A phenylalanine lay among isoleucines on a helix near the start of our target, giving the site an aromatic, water-shy patch with polar residues around it. The protein was a tRNA intron endonuclease catalytic domain-containing protein from Sulfolobaceae, and the binder was a nanobody of 112 residues. Every structure and binding effect here was predicted by a model, and none should be taken for an experimental finding.

The target sequence: MAENNDIDKFIVINDLKQRGKKGRISGKYIYLESGNRKYIIKTINENNKVNIREIEDFVSFSSKIDKESVIAIVDKYGDVSYYFLSEIKLNKKGE

The starting nanobody: EVQLVESGGGLVQAGGSLRLSCVASGITVATRIMAWYRQPPGNERDWVATIYLEYISYADSVKGRFTVSRDNAKNTLYLQMNSLEPEDTATYYCWDRRLDIWGQGTLVTVSS

Structure prediction before any mutation:
């Protein structure tokens, strides 16, 4: 039973507020400034199938606007986990 | 035991209004992510609206006509349905996201 993604954005906004941060919903994403950094956040419901195209679109868009890309996963309890999708250049193992 | 019990359905003429209730026991509606769904005869359940704290989201087909609210003292979730049309005919269910629990449903029939 898929839930509308709009409510998941509000869940994330409330979670950010509880962490002392003010996010702003604009279109598909949430924007946040914290410290010296600017973040763009894509909300994903844990129980929904993730369309790989949506992730590709998010990464492509966020790379053009020089903001740190974050995935916020909302579970069935309304708890939110945040994952940074910063581009990581992999080095040889052992470094 | 957690239970959700819908009521308030009935027969109403097009253009009319109804208020549905979902009385909850075993959970506190004030802090839950809850939703209204409806199932038209012979069809799948369609999402109607979701409420979480002060945030409410509605399906496009009901925006401006339906309003979700709750009375925390009565542990009850409401769906106010205005400007009803025959296409709104369905069994209406409330749903708790965390437990994935449904009520028994309440039938709304909108006659032309």
């Amino acid at each position: 039973m898929a839930e509308n993604n709009d409510i998941d954005k509000f869940i994330v906004i409330n979670d950010l507020k509880q962490r002392g941060k003010k996010g702003r919903i604009s279109g598909k994403y949430i924007y946040l400034e914290s410290g010296n950094r600017k973040y763009i956040i894509k909300t994903i419901n844990e129980n929904n199938k993730v369309n790989i195209r949506e992730i590709e679109d998010f990464v492509s868009f966020s790379s053009k606007i020089d903001k740190e890309s974050v995935i916020a996963i909302v579970d069935k309890y309304g708890d939110v986990s945040y994952y940074f999708l910063s581009e990581i250049k992999l080095n040889k193992k052992g470094e | 035991e957690v239970q959700l019990v819908e009521s308030g359905g009935g027969l109403v003429q097009a253009g009319g209004s109804l208020r549905l209730s979902c009385v909850a026991s075993g959970i506190t509606v004030a802090t839950r992510i809850m939703a209204w769904y409806r199932q038209p005869p012979g069809n799948e359940r369609d999402w109607v609206a979701t409420i979480y704290l002060e945030y409410i989201s509605y399906a496009d087909s009901v925006k401006g006509r339906f309003t979700v609210s709750r009375d925390n003292a009565k542990n009850t979730l409401y769906l106010q349905m205005n400007s009803l049309e025959p296409e709104d005919t369905a069994t209406y269910y409330c749903w708790d996201r965390r437990l994935d629990i449904w009520g028994q449903g309440t039938l709304v029939t909108v006659s032309s």

We numbered residues sequentially along each chain, without an antibody numbering scheme. The phenylalanine was the target's F10, sharing its helix with D6, I7, D8, I11, I13, N14 and K17. The site also took in N45, V74, D75 and G78 in strands, and M1, K76 and Y77 in loops.

In each round, a script made substitutions in the best design so far, which we called the reference. The first reference was the starting nanobody, which the model could not place on the target with confidence.

## Round 1: S57G

The S57G variant was predicted to lose affinity for the target. Glycine removed a small hydroxyl-bearing side chain from the binder's CDR2 and allowed the backbone more freedom. Neither version had a reliable pose, so no contacts could explain the loss, and the starting design remained the reference.

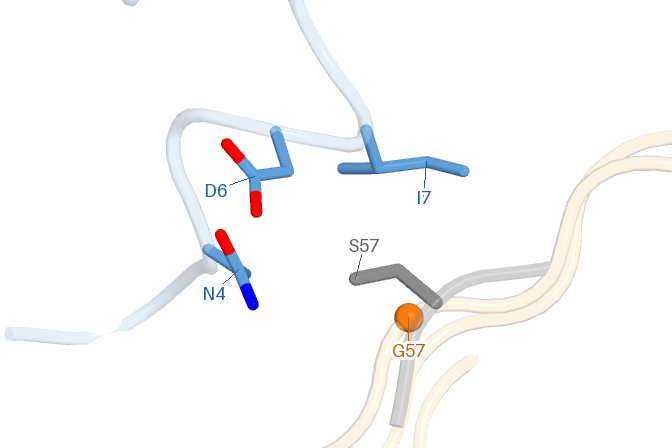
Binder substitution S57G near target D6, I7 and N4, with the old side chain in gray, the new one in orange and target residues in blue. The close-ups each come from a single predicted structure, whose polar contacts are dashed; some don't hold up in repeat predictions, and the text doesn't count them.

## Round 2: L53G

Predicted affinity for the L53G variant went down. This substitution stripped a hydrophobic side chain from the same loop. Again the placement was uncertain both before and after, leaving the cause unknown, and we kept the leucine.

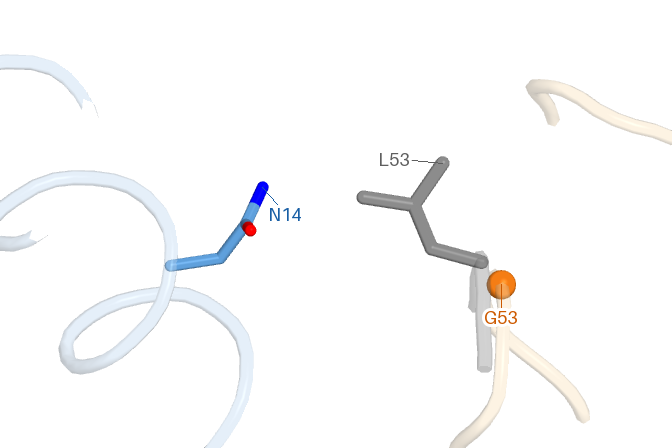
Binder substitution L53G beside target N14.

## Round 3: Y52L

Variant Y52L, modelled against the target, showed a loss in affinity. It traded an aromatic ring in CDR2 for a smaller aliphatic group, yet the nanobody still found no convincing position. With no interface to interpret, we moved on with the reference unchanged.

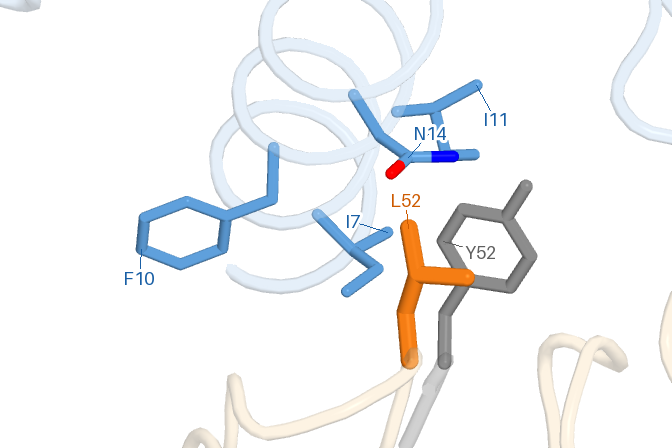
Binder substitution Y52L with target I7, F10, I11 and N14.

## Round 4: Y52V/Y55V/S57G

Next came the binder carrying Y52V/Y55V/S57G, which far outperformed the reference in predicted binding. For the first time, we had a pose to examine. The binder's V52 rested against target I11 and N14, its V55 lay against F10, I13 and N14, and its G57 just grazed F10.

Valine is compact and hydrophobic, so a plausible reading was that the pair let CDR2 settle onto a helix face where the tyrosines had been too bulky. Still, the substitutions arrived together, and S57G alone had been unfavorable, so this round could not apportion the credit. All three went into the new reference.

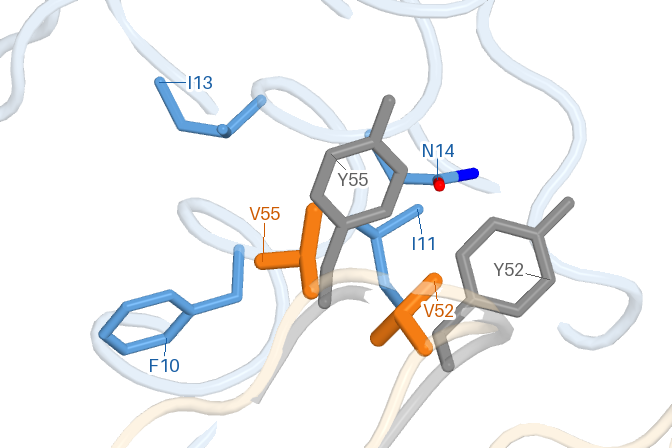
Binder substitutions Y52V and Y55V with target F10, I11, I13 and N14, the old binder laid onto the new pose.

## Round 5: L53G

With L53G, the binder was predicted to hold the target more firmly. Its leucine had leaned on target N14, whereas the glycine made only slight contact there. A hydrophobic side chain is an indifferent partner for a polar amide, and glycine may also have eased the turn between the valines.

Notice that this same substitution had hurt in round 2. Whatever it offered apparently depended on the remodelled CDR2 around it. We carried G53 forward.

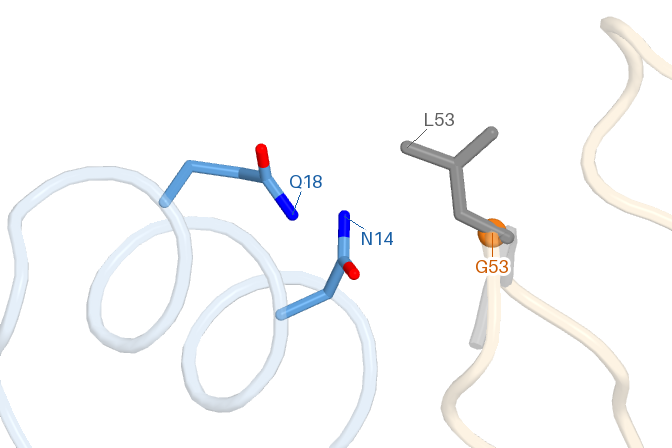
Binder substitution L53G with target N14 and Q18.

## Round 6: G57S/Y58D/R98G

The G57S/Y58D/R98G variant was expected to lose a great deal of affinity. In the reference, binder G57 and Y58 had brushed target F10, while R98 in CDR3 had lain against target Y77. The variant no longer had a dependable pose.

Serine might have crowded the approach to F10, aspartate brought a charge near that ring, and glycine removed the long side chain that met Y77. Any of these could have been responsible, and none was retained.

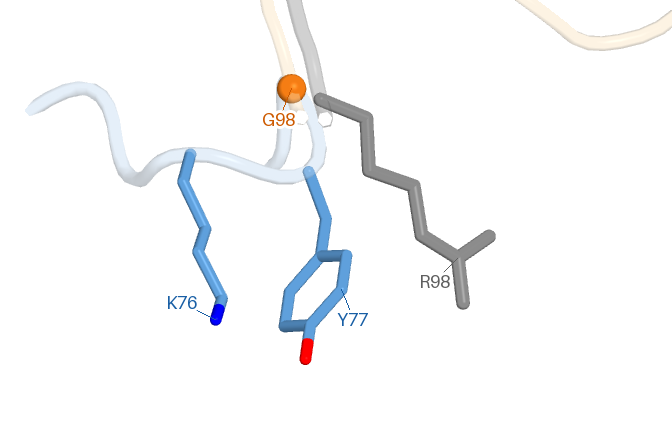
Binder substitution R98G with target K76 and Y77.

## Round 7: A30S/I56T/L99D

Predicted affinity for the A30S/I56T/L99D variant stayed about the same. Binder positions 30 in CDR1 and 99 in CDR3 had no lasting contact with the target in either form, and position 56 in CDR2 skimmed F10 as either isoleucine or threonine. Elsewhere, binder W95 picked up contact with target I7, without evident benefit. These peripheral positions seemed to tolerate more polar side chains, and the reference stood.

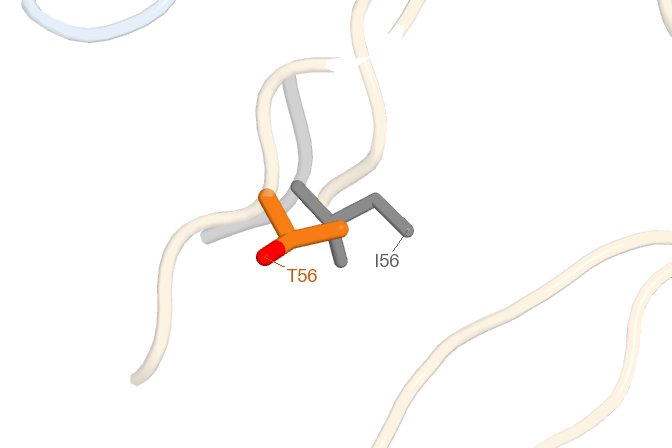
Binder substitution I56T, with no target residue close enough to be drawn.

## Round 8: E54D

Variant E54D, evaluated against the target, showed essentially no change in computed affinity. This CDR2 side chain became shorter but kept its negative charge, and both versions made only glancing contact with target N14 and K17. Neither formed a salt bridge with the lysine, which probably explained why length mattered so little. We kept E54.

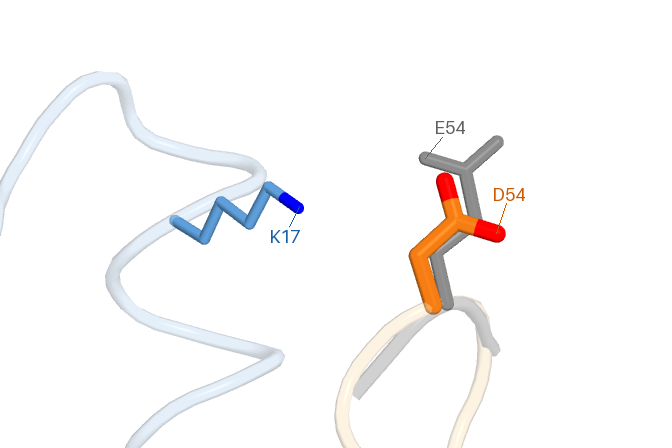
Binder substitution E54D near target K17.

## Round 9: T28I

The binder carrying T28I roughly matched the reference in predicted binding. Neither threonine nor isoleucine at this CDR1 position engaged the target consistently. The added hydrophobic surface presumably had nothing to bury itself against, and the substitution was set aside.

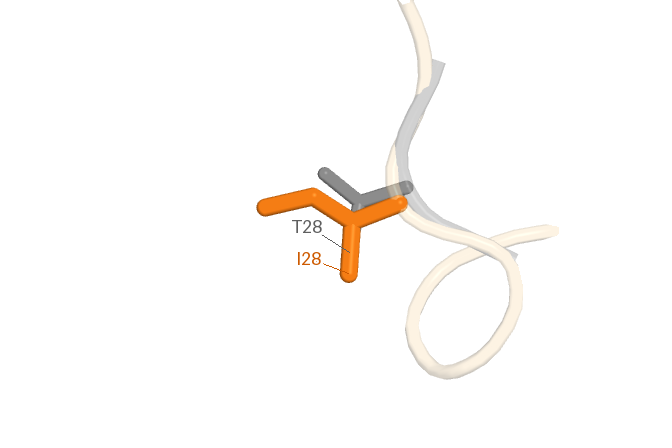
Binder substitution T28I, with no target residue near enough to appear.

## Round 10: V52Y

With V52Y, the modelled binder held the target far less firmly. Its valine had been nestled among target F10, I11 and N14, and restoring the original tyrosine left the pose unresolved.

This isolated one part of round 4 and suggested that the spot had room for a compact side chain but not a large ring. Leucine had not helped in round 3 either, although that binder still had its original Y55 and S57. V52 stayed.

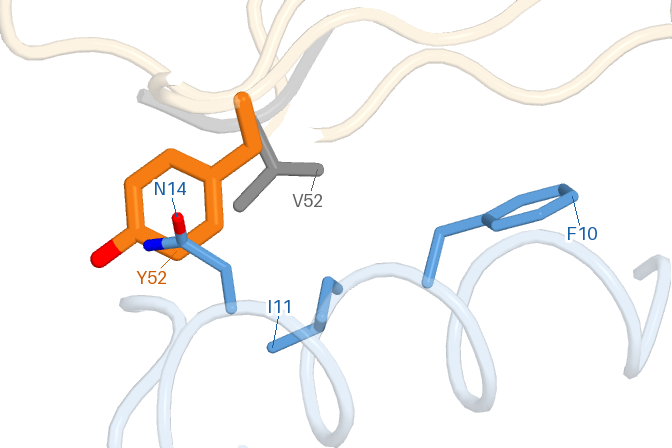
Binder substitution V52Y with target F10, I11 and N14.

## Round 11: W95L

The W95L variant was predicted to gain affinity for the target. The tryptophan, at the base of CDR3, had pressed against target E3, while the leucine only lightly met target I7. Around it the packing shifted: binder A35 and R97 gained contact with I7, and binder W47 lost it.

The benefit may therefore have been indirect, with a smaller residue letting its neighbors close in around I7. This variant became the reference.

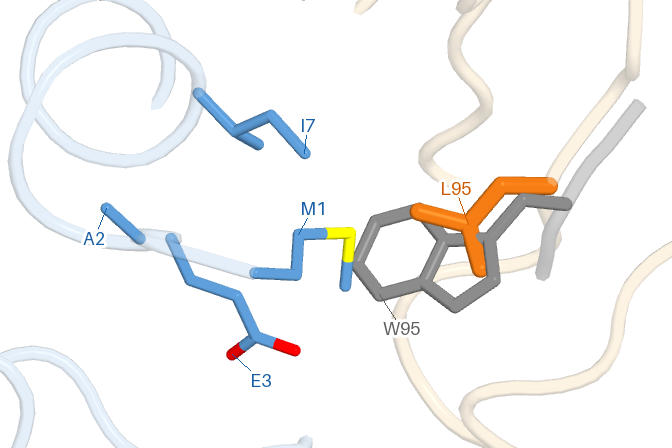
Binder substitution W95L with target M1, A2, E3 and I7.

## Round 12: I33N

Predicted affinity for the I33N variant went down sharply. The binder's I33, in CDR1, had sat against target I11, one hydrophobic side chain on another. With asparagine, the model lost confidence in the pose. The two residues are similar in size, so the likely problem was a polar amide facing a surface that could not satisfy its hydrogen bonds. We retained I33.

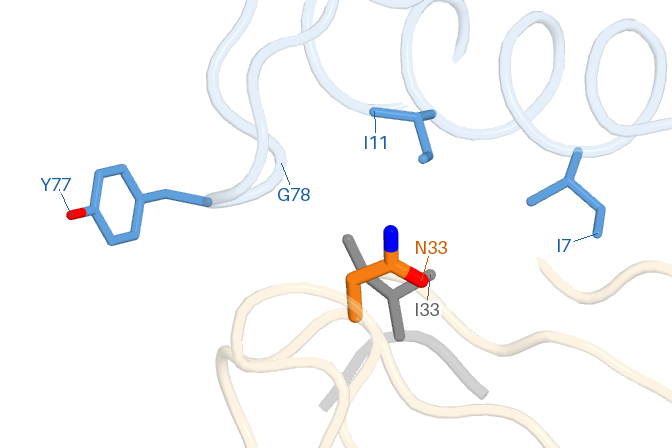
Binder substitution I33N with target I7, I11, Y77 and G78.

## Round 13: I56T/L95W/R97Y

Variant I56T/L95W/R97Y, set against the target, gave about the same computed affinity. The binder's R97 in CDR3 had lain along target I7 and I11, formed a salt bridge with D8, and hydrogen-bonded to the backbone of D75 and K76. Tyrosine gave up the salt bridge but kept the I11 contact and the D75 backbone bond, while resting against K76 and hydrogen-bonding to N45.

Meanwhile, binder W95 and W47 took up contact with target I7, A35 lost it, and T56 stayed at the fringe of F10. The gains and losses appeared to balance, so the reference was unchanged.

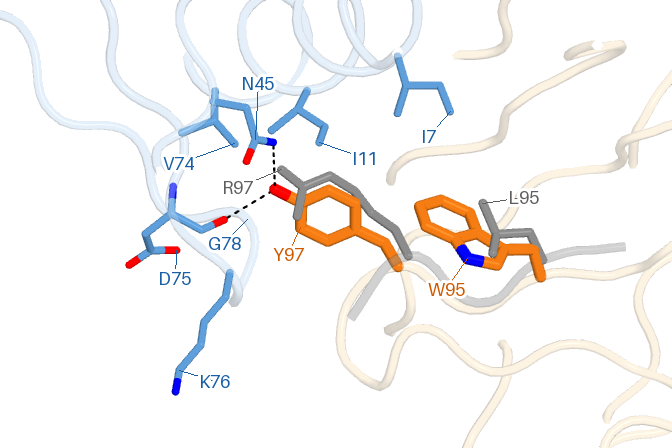
Binder substitutions R97Y and L95W with target I7, I11, N45, V74, D75, K76 and G78.

## Round 14: M34L/L95W/R97Y

The binder carrying M34L/L95W/R97Y was about level with the reference in predicted binding. Position 34 in CDR1 made no stable target contact as methionine or leucine, and binder Y97 repeated its interactions from the previous round. W95 now met target A2 as well as I7, binder D100 reached target M1, and W47 again replaced A35 against I7.

The W95 and Y97 pairing thus looked like a workable alternative, but the extra contacts brought no predicted advantage, and we did not adopt it.

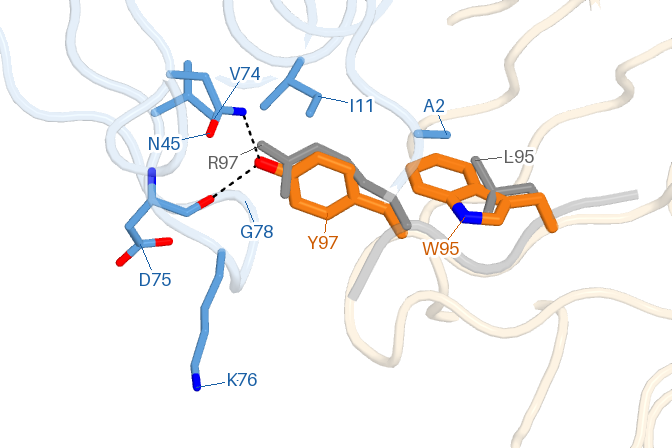
Binder substitutions R97Y and L95W with target A2, I11, N45, V74, D75, K76 and G78.

## Round 15: L95I

With L95I, the binder's predicted hold on the target was much weaker. The leucine had made only marginal contact with target I7, yet its isomer left the complex without a trustworthy pose. That contact could hardly explain so large an effect. Isoleucine branches next to the backbone, unlike leucine or tryptophan, and may have disturbed the base of CDR3. L95 remained.

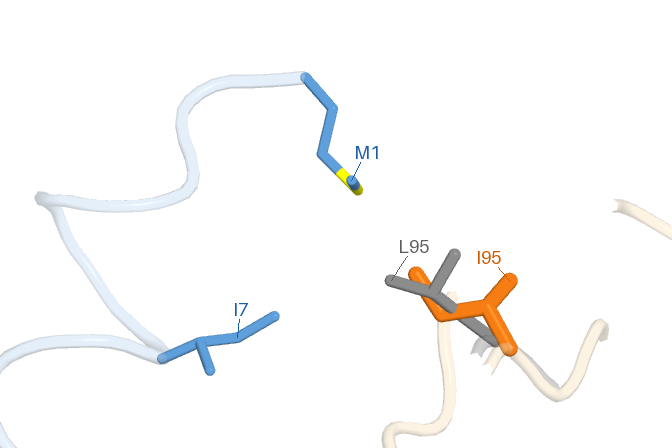
Binder substitution L95I with target M1 and I7, the variant laid onto the earlier design's pose.

## Round 16: I56T

The I56T variant was expected to keep roughly the affinity of the reference. Threonine skimmed target F10 just as isoleucine had, and although binder R97 lost its contact with target I7, the overall prediction hardly moved. This agreed with the earlier combinations containing T56, and the reference was kept.

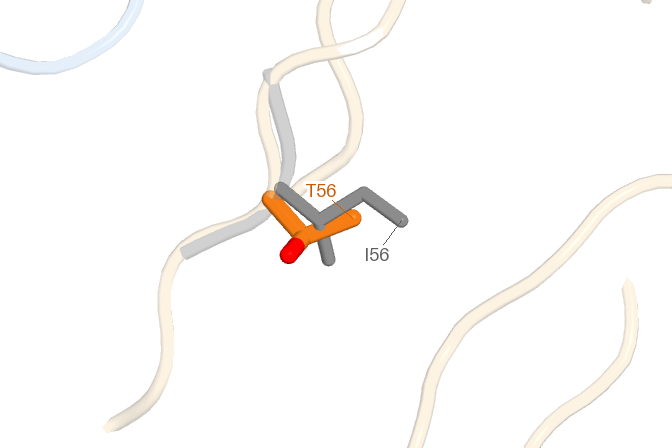
Binder substitution I56T, with no target residue within drawing range.

## What the target favored

The best design overall was the one from round 11, carrying Y52V/L53G/Y55V/S57G/W95L. Its predicted binding was far better than that of the starting nanobody, although the modelled interface was only moderately confident.

The final sequence: EVQLVESGGGLVQAGGSLRLSCVASGITVATRIMAWYRQPPGNERDWVATIVGEVIGYADSVKGRFTVSRDNAKNTLYLQMNSLEPEDTATYYCLDRRLDIWGQGTLVTVSS

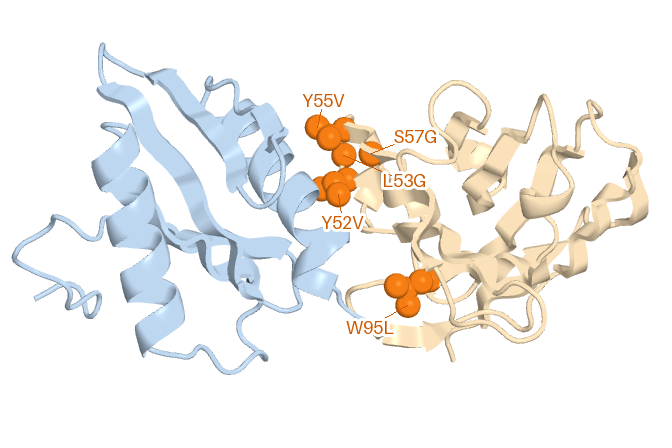
The whole final complex, with the target in pale blue, the binder in pale orange and side chains that differ from the start as orange spheres.

The predictions favored close hydrophobic packing along the target's helix. Binder V52 covered F10, I11 and N14, V55 covered I13 and N14, and I33 met I11. Glycine at 53 helped once the rest of CDR2 had been reshaped. Binder A35, Y37 and T50 gathered around target I7, and W47 lay against D6 and F10, though these four were never varied.

In CDR3, the predictions favored leucine at 95 and a long side chain at 97 able both to pack and to hydrogen-bond. Arginine linked the helix, including D8, to the backbone of D75 and K76, and tyrosine did comparably when paired with W95. Binder R98 supplied the contact with target Y77. The changes tried at binder positions 28, 30, 34, 54, 56 and 99 made little difference.

What the predictions advised against was a bulky ring at 52, a polar amide at 33, isoleucine at 95, and the combination G57S/Y58D/R98G. Above all, they favored compact, nonpolar CDR2 side chains that fitted closely around the target's F10 and I11.